Client: One lysine in a strand of the ribosomal protein bS6 sits under the middle of a nanobody we want to improve, and an aspartate lies just two residues further along. I want to know what that lysine and its surroundings ask of a binder. Both chains are numbered sequentially from their first residue.
Target, small ribosomal subunit protein bS6: MSRHYELTLIVDSQSGDEAVSQVVEKYESFLNDNGADPVVADRRGVRKLAYEIKKQVQADYTYFQFTGESPMVQEMDRQLRLDQSVLRHLFIKMDQAPIVPNEEPETDSENGDELSGEEQSDSSEESKE
Starting nanobody: DVQLVESGGGLVQPGGSLRLSCAASGRISRIYYSGWFRQAPGKAREFVVAIDKNGRTADAVSLEGRFTISRDNAKNTVYLQINSLRPEDTAVYYCASSYAVTPEAAELAEGYAYWGQGTLVTVSS

Folding the sequences together gives this model.
């Protein structure tokens, strides 16, 4: 059963940008080669760590958003734990797919800021409150 | 300013369940994410679950779906339901909130501006 995931990947940046790029490409390829679809990688660059890791106070952050199967995530998790260039990683499972920025076709817009991403009309009297 | 107060922690047996609450007050209309983190002895603080303004939730895969967040807007309270408790779930649990509009920050403690004082959950047989 496919699920929506995000992986936060935090990579040792001391070896320079090209080394970080190779690590990011390794895991993006893993996702593509193991049935994740879609896969979106968002490399955010060097950021301060919330706590020191291996005496480092900053590292390079990448987010991957993808849909895939749990066994693939388990295997990726195992590989990430063994990868010494990865300082920290976190998988989260999301109950809804991420909103793709250019996918808001006719949503809206006028009706105002419709809120939420799931009910557009006001239903109901529902609950307004 | 937002003030967050957690409650519901305590001693529980393995296999049990516990529900934590986080009551929010102050300028809460601008909160975008509400989340739960935990910090076990000797370990770094780690993400557990979060819920955004629109009700979308996320939970850490390593916790195997045992942690569920929910929200009661009438009481300005978020809840953490913890099921199938294990000794390794022993930790101080923190509620946090953020005004951030970028959803991908929900799992990072750095993205949260307001924190409660924490409530201790101890799981022991």
């Amino acid at each position: 059963m496919s699920r929506h995931y995000e992986l936060t990947l935090i990579v040792d940046s001391q070896s320079g940008d090209e080394a970080v790029s190779q690590v990011v490409e390794k895991y993006e390829s893993f996702l593509n080669d193991n049935g994740a679809d879609p896969v979106v990688a968002d490399r955010r660059g060097v950021r301060k760590l919330a706590y020191e890791i291996k005496k480092q106070v900053q590292a390079d952050y990448t987010y991957f958003q993808f849909t895939g199967e749990s066994p693939m995530v388990q295997e990726m998790d195992r590989q990430l734990r063994l990868d010494q260039s990865v300082l920290r990683h976190l998988f989260i499972k999301m109950d809804q797919a991420p909103i793709v920025p250019n996918e808001e076709p006719e949503t809206d817009s006028e009706n105002g800021d419709e809120l939420s991403g799931e009910e557009q009309s006001d239903s109901s009297e529902e609950s307004k409150e | 300013d937002v003030q967050l107060v957690e409650s519901g922690g305590g001693l529980v047996q393995p296999g049990g369940s516990l529900r934590l609450s986080c009551a929010a007050s102050g300028r809460i209309s601008r909160i975008y994410y509400s989340g739960w983190f935990r910090q076990a002895p000797g370990k770094a603080r780690e993400f557990v679950v979060a819920i955004d303004k629109n009700g979308r939730t996320a939970d850490a895969v390593s916790l195997e779906g045992r942690f569920t967040i929910s929200r009661d807007n009438a009481k300005n309270t978020v809840y953490l339901q913890i099921n199938s408790l294990r000794p390794e779930d022993t930790a101080v649990y923190y509620c946090a909130s953020s005004y951030a509009v970028t959803p991908e920050a929900a799992e990072l403690a750095e993205g949260y501006a307001y924190w409660g004082q924490g409530t201790l959950v101890t799981v022991s047989s």

Consultant: The lysine is target K93. In the starting model, binder D59 in CDR2 pairs with it backbone to backbone and adds a salt bridge. Next to that, binder T57 hydrogen-bonds to target D95, and binder V61 pairs with the backbone of target F91. CDR3 covers the other side, where binder E107 and L108 meet target strands carrying E6, T8, Y61 and Y63. Everything here, from the structures to the effects on binding, comes out of computer prediction; none of it has been measured.

Client: Start with CDR2, then. What does the variant T57N/D59R do?

Consultant: It ranks far lower than the starting design, which stays the current lead. D59 gives K93 an opposite charge, while T57 bonds to D95 through both its backbone and its side chain. The likely problem is R59, which would bring a positive charge towards a lysine. The model offers no trustworthy placement for this variant, so the new contacts are unknown, and the two replacements can't be judged separately.

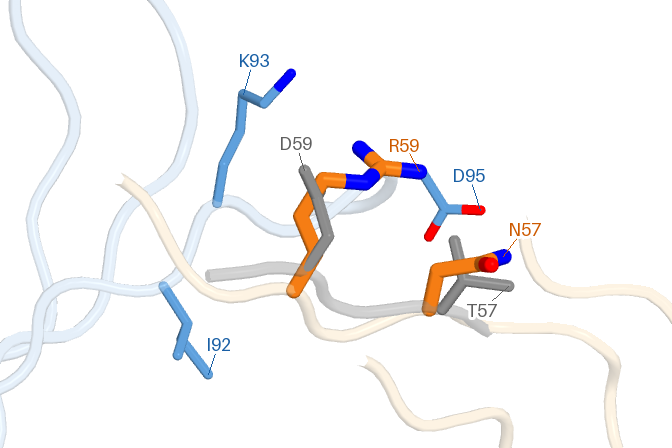
Close-up of the T57N/D59R variant laid onto the earlier design's pose, with the old side chains in gray, the new ones in orange and target residues I92, K93 and D95 in blue. Only one of the repeated predictions is pictured each time, with dashes for its possible hydrogen bonds; the text counts only contacts that most of the models share.

Client: And if D59R is combined with a change in CDR3, as D59R/E110Q?

Consultant: That variant is far inferior by the score, and the starting design remains the current lead. E110 lies at the edge of the interface, lightly touching target K48, A50 and Y61, and glutamine removes its negative charge. D59R again sets like charges against each other at K93, which probably hurts here too. There is still no reliable pose, so the share owed to E110Q stays open.

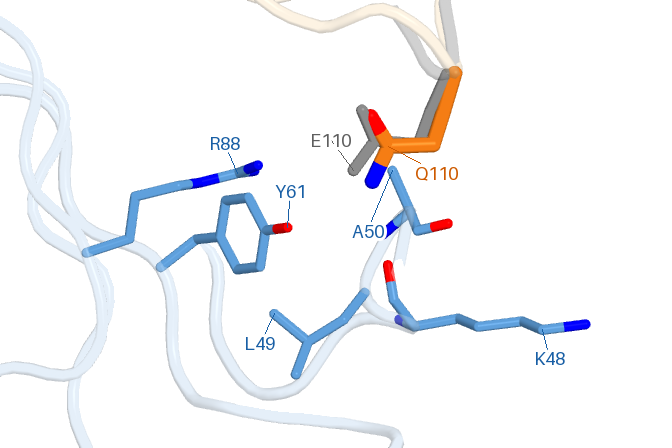
Close-up of E110Q from the D59R/E110Q variant, laid onto the earlier design's pose, with target residues K48, L49, A50, Y61 and R88.

Client: What about N54H/A105G, one replacement in CDR2 and one in CDR3?

Consultant: This variant is superior by the score and becomes the current lead. Neither position has a lasting contact with the target, before or after. The whole modelled pose moves, but the contacts don't explain the gain, and nothing shows which replacement matters more.

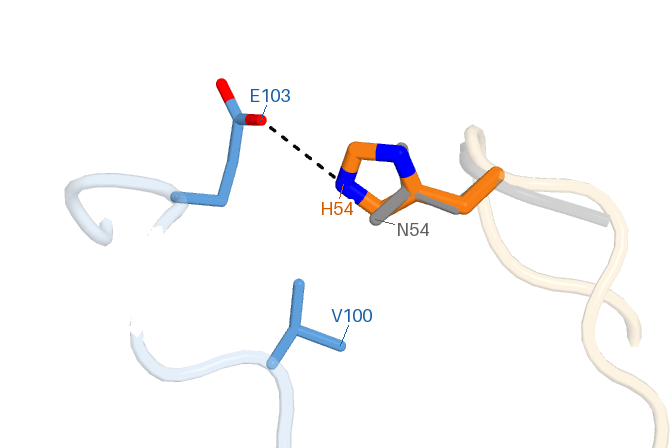
Close-up of N54H from the N54H/A105G variant, with the old binder laid onto the new pose and target residues V100 and E103 drawn.

Client: Now E107Y, which swaps an acid in CDR3 for a large aromatic.

Consultant: It is predicted to stabilize the complex, and it is the new current lead. E107 hydrogen-bonds to target T8 and rests on L90 and I92, but its negative charge lies close to that of target E6. Y107 instead hydrogen-bonds to E6 and lies against E6, I92, I99 and V100. The shifted pose also brings binder Y33 and D52 onto I99 and P103 onto Y63, at the cost of a hydrogen bond from the P103 backbone to target R44. A fair inference is that tyrosine helps by removing the clash of charges and adding aromatic surface.

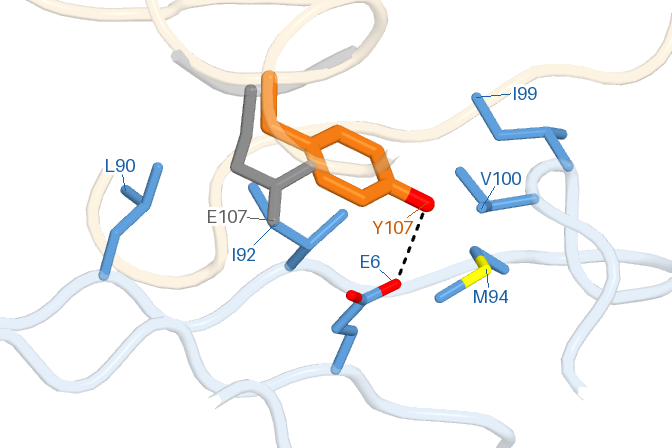
Close-up of E107Y, with the old binder laid onto the new pose and target residues E6, L90, I92, M94, I99 and V100 drawn.

Client: Position 54 now holds histidine. What if it becomes glycine, in the variant H54G/A100S?

Consultant: The calculation disfavors it, and the current lead stays. Neither residue has a steady contact with the target in either version. Elsewhere, binder D59 gains packing against K93, while Y33, D52 and Y107 all come away from I99. Losing that nonpolar contact may account for the drop, but the model doesn't show how these two replacements would cause it, or which one does.

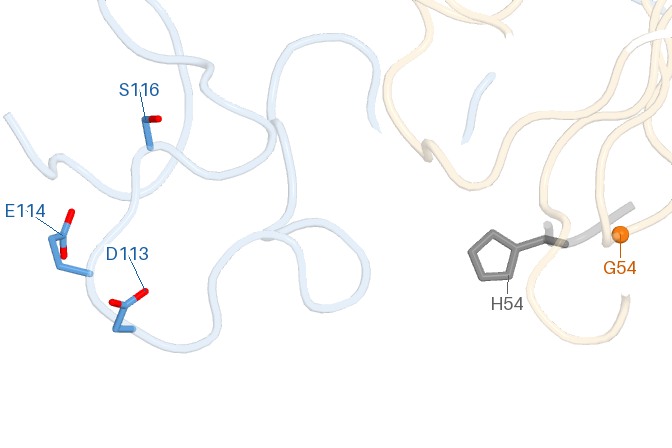
Close-up of H54G from the H54G/A100S variant, with target residues D113, E114 and S116.

Client: Try R56Y in CDR2. Does an aromatic suit that spot?

Consultant: Predicted affinity is far lower, so the arginine stays in the current lead. R56 only grazes target Q96, A97, P98 and I99, whereas Y56 makes firmer contact with Q96. The losses are in CDR3: P103 leaves Y63, and E104 gives up both a salt bridge with target R44 and a hydrogen bond to Y63. Those losses probably outweigh the local gain, a reminder that a better contact at the replaced residue doesn't guarantee a better complex.

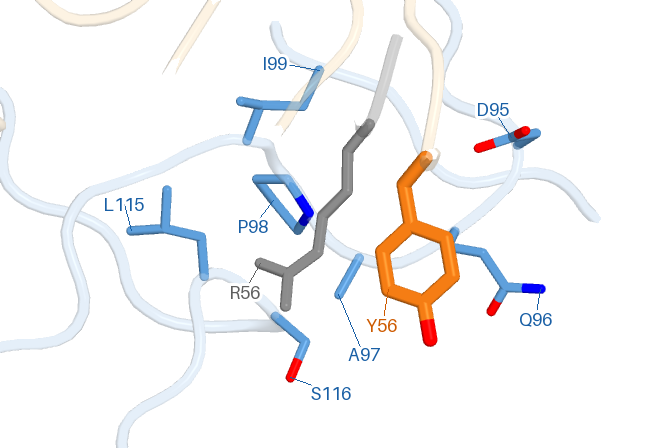
Close-up of R56Y, with target residues D95, Q96, A97, P98, I99, L115 and S116.

Client: Back to position 110, on its own this time. How does E110K do?

Consultant: It is predicted to destabilize the complex strongly, and the current lead is unchanged. E110 now rests on target A50 and hydrogen-bonds to Y61. K110 keeps the contact with A50 but loses the hydrogen bond. Its reversed charge is also a likely handicap, since target K48 is close by.

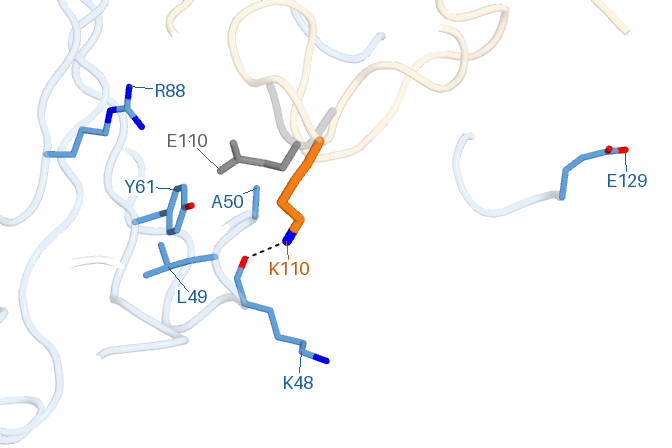
Close-up of E110K, with target residues K48, L49, A50, Y61, R88 and E129.

Client: And P103L/E110N, two replacements in CDR3?

Consultant: This one ranks far below the current lead, which is kept. P103 lies against target Y63 and V100, while L103 makes only passing contact with E6, Y63 and Q65. N110 has no lasting contact in place of E110's packing and hydrogen bond. D52 also leaves I99, and E104 loses its salt bridge with target R47 and its hydrogen bond to Y63. Asparagine is shorter than glutamate and uncharged, which may be part of the trouble, but the pair can't be split into separate effects.

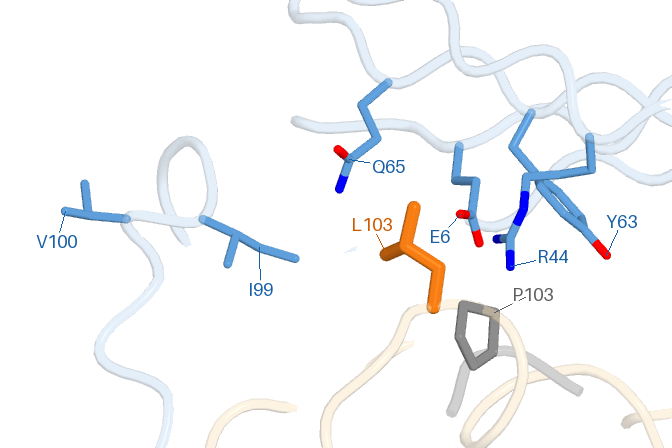
Close-up of P103L from the P103L/E110N variant, with target residues E6, R44, Y63, Q65, I99 and V100.

Client: R30 is in CDR1. What happens with R30Q?

Consultant: The variant is far inferior by the score, and R30 stays in the current lead. Neither the arginine nor the glutamine has a steady contact with the target. The pose still shifts: the E110 side chain gains a hydrogen bond to the backbone of A50, while P103 leaves Y63 and E104 loses its links to R44 and Y63. The weaker CDR3 contacts fit the lower rank, but why a change at position 30 should bring them about is not explained.

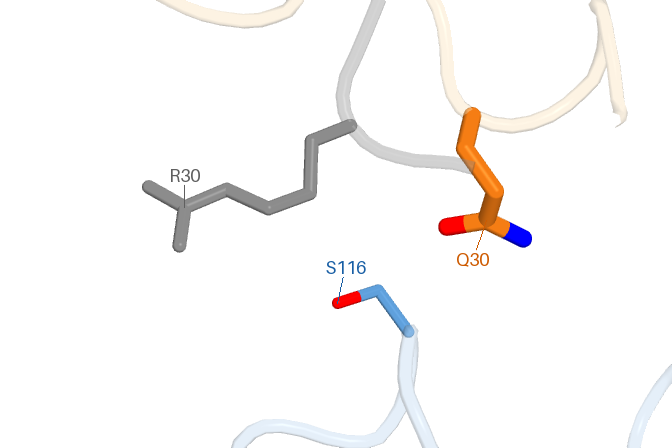
Close-up of R30Q, with the old binder laid onto the new pose and target residue S116 drawn.

Client: Then R30H/Y107N, which touches CDR1 again and the tyrosine in CDR3.

Consultant: The calculation strongly disfavors it, and the current lead holds. H30 only brushes target D108. N107 keeps the hydrogen bond to E6 and the contact with I92, but loses the packing on E6, I99 and V100. The rest is mixed: the P103 backbone bonds to R44 and the E110 side chain to the backbone of A50, while Y33 leaves I99, P103 leaves Y63 and E104 loses its salt bridge with R44. Asparagine is probably too small to replace the tyrosine's surface, though R30H may share the blame.

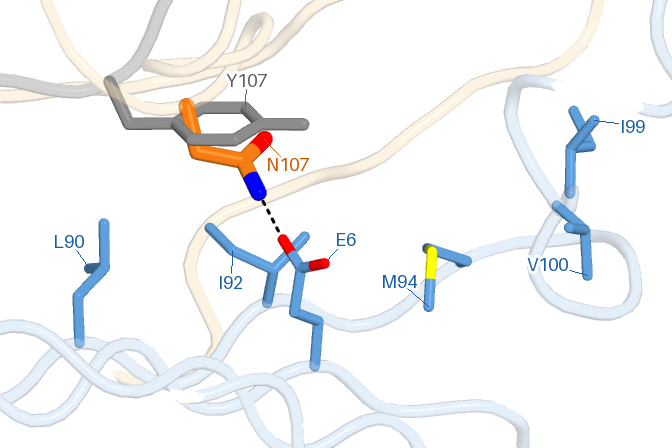
Close-up of Y107N from the R30H/Y107N variant, with target residues E6, L90, I92, M94, I99 and V100.

Client: E110Q came up earlier alongside D59R. What does it do alone?

Consultant: It ranks lower than the current lead, plainly but not drastically, so E110 stays. Q110 only skims A50 and Y61, where E110 packs and hydrogen-bonds. D52 and Y107 also leave I99, and P103 leaves Y63. Glutamine is nearly the same size as glutamate, so the missing negative charge is the likeliest cause. The milder drop hints that D59R did much of the damage in the earlier pair, though that test was made on a different lead.

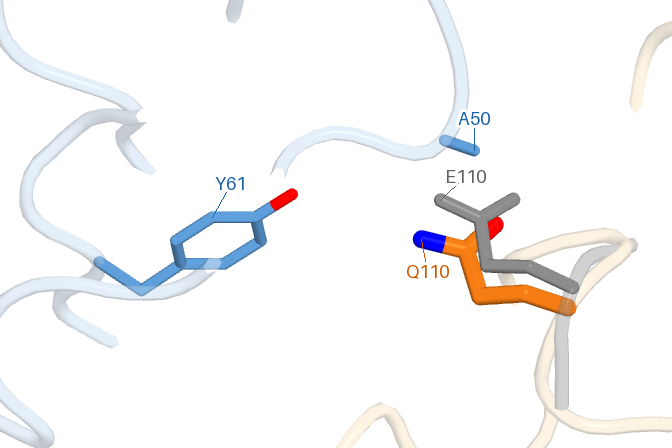
Close-up of E110Q, with the old binder laid onto the new pose and target residues A50 and Y61 drawn.

Client: E104F gives up another acid in CDR3, this time for phenylalanine. What is the result?

Consultant: Predicted affinity is higher, and this variant becomes the current lead. E104 forms salt bridges with target R44 and R47 and both packs on and hydrogen-bonds to Y63. F104 drops the charged links and lies against V40, D42, Y63 and Q65. The backbones of P103 and G105 gain hydrogen bonds to Q65 and E6, and R56 settles on I99. In exchange, Y33 and D52 leave I99 and D59 loses its salt bridge with K93. The likely reason for the gain is that broad aromatic packing beside Y63 is worth more here than the charge pairs.

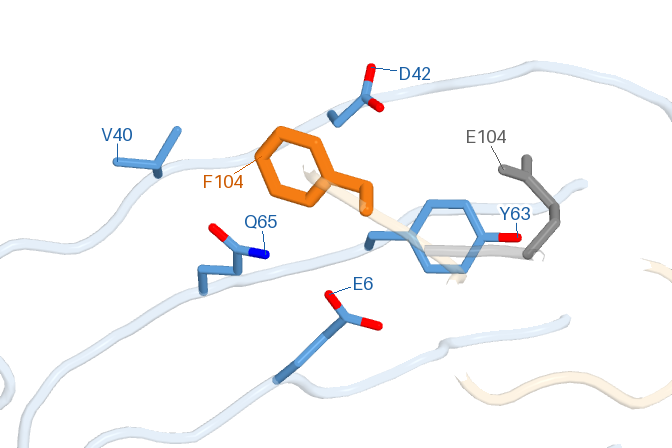
Close-up of E104F, with the old binder laid onto the new pose and target residues E6, V40, D42, Y63 and Q65 drawn.

Client: What about Y32L in CDR1, an aromatic replaced by a smaller nonpolar residue?

Consultant: It ranks far lower, and the current lead keeps its tyrosine. Y32 only grazes I99, and L32 actually packs against target P105. D59 regains its salt bridge with K93 and F104 reaches R47, but F104 loses V40 and D42, and the P103 backbone loses its bond to Q65. The disturbed packing around F104 is the likeliest reason, though the contacts alone hardly account for so large a drop.

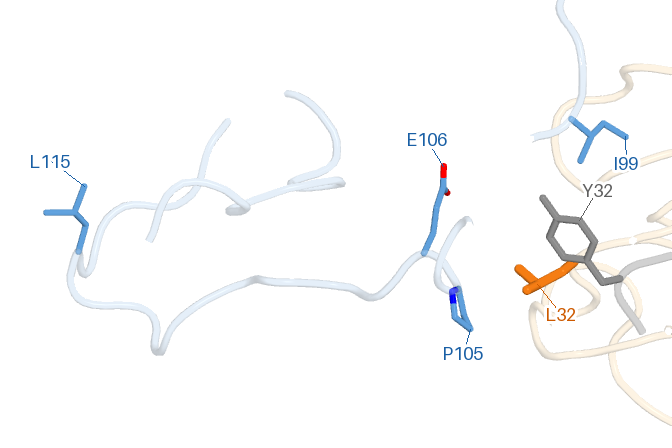
Close-up of Y32L, with target residues I99, P105, E106 and L115.

Client: P103 again, but as P103V?

Consultant: The score is essentially level, so the current lead keeps proline. Both residues pack on target P101, and both hydrogen-bond to Q65 through the backbone. Two compact, nonpolar side chains seem interchangeable here, since the hydrogen bond doesn't depend on the side chain.

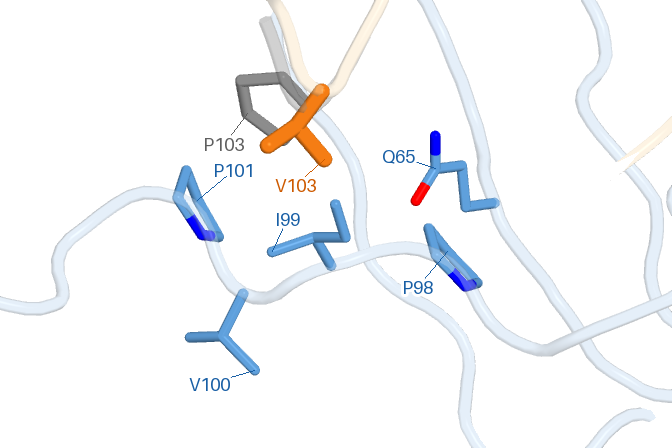
Close-up of P103V, with target residues Q65, P98, I99, V100 and P101.

Client: And its neighbor, T102V?

Consultant: It makes no real difference to the predicted ranking, and the current lead stays as it is. T102 has no steady contact with the target, and V102 just brushes P101 as the pose shifts a little. So slight a touch probably adds too little to register.

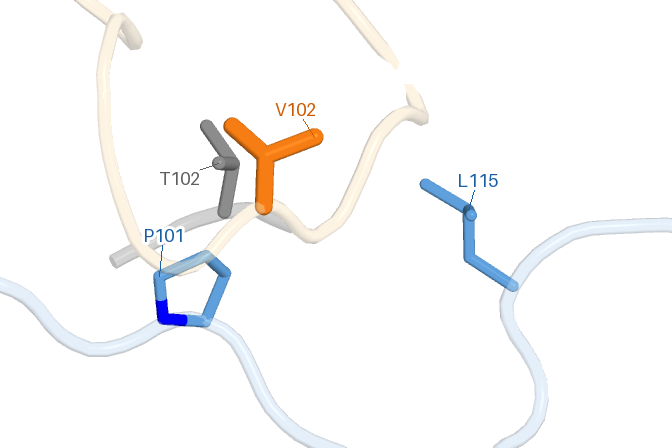
Close-up of T102V, with target residues P101 and L115.

Client: Which design comes out on top, then?

Consultant: The one carrying N54H/A105G, E107Y and E104F. It is predicted to be far superior to the starting nanobody, with a confidently modelled interface.
Final nanobody: DVQLVESGGGLVQPGGSLRLSCAASGRISRIYYSGWFRQAPGKAREFVVAIDKHGRTADAVSLEGRFTISRDNAKNTVYLQINSLRPEDTAVYYCASSYAVTPFGAYLAEGYAYWGQGTLVTVSS

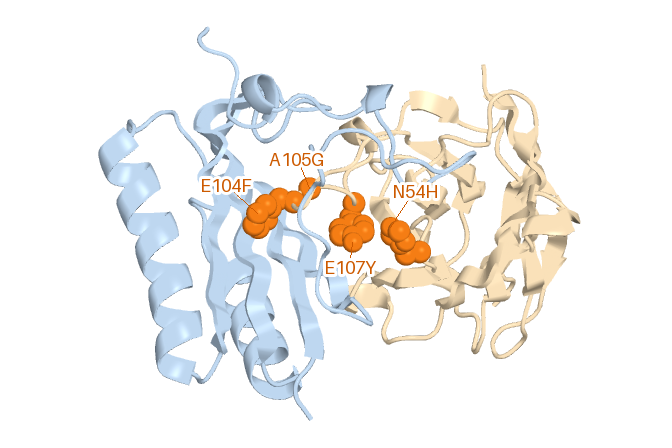
The whole final complex, with the target in pale blue, the binder in pale orange and the side chains that differ from the start shown as orange spheres.

Client: So what does this target want from a binder?

Consultant: The predictions favor two cooperating surfaces. In and beside CDR2, T57 bonds to D95, D59 pairs with the backbone of K93, and V61 pairs with F91 while packing on Y5, F91, I92 and K93. Keep an acid at 59: both variants with arginine there fell far behind, though each carried a second replacement. The final model has no D59 salt bridge, so that charge pair isn't essential to a good score. Keep R56 as well, since tyrosine did much worse.

In CDR3, the predictions favor aromatics at 104 and 107. F104 covers V40, D42, Y63 and Q65, and Y107 lies on E6, I92 and M94. Avoid an acid at 107, next to E6, and probably a small polar residue too, though asparagine was tried only alongside R30H. L108 fills in against T8, Y61 and Y63. Position 103 accepts proline or valine; leucine did badly, but only together with E110N. Position 110 favors glutamate, as glutamine alone cost something and lysine a great deal.

In CDR1, keep Y32 and R30, even though they barely meet the target in the models. The gain from N54H/A105G is also real in the ranking but unexplained, so treat it as an observation, not a rule.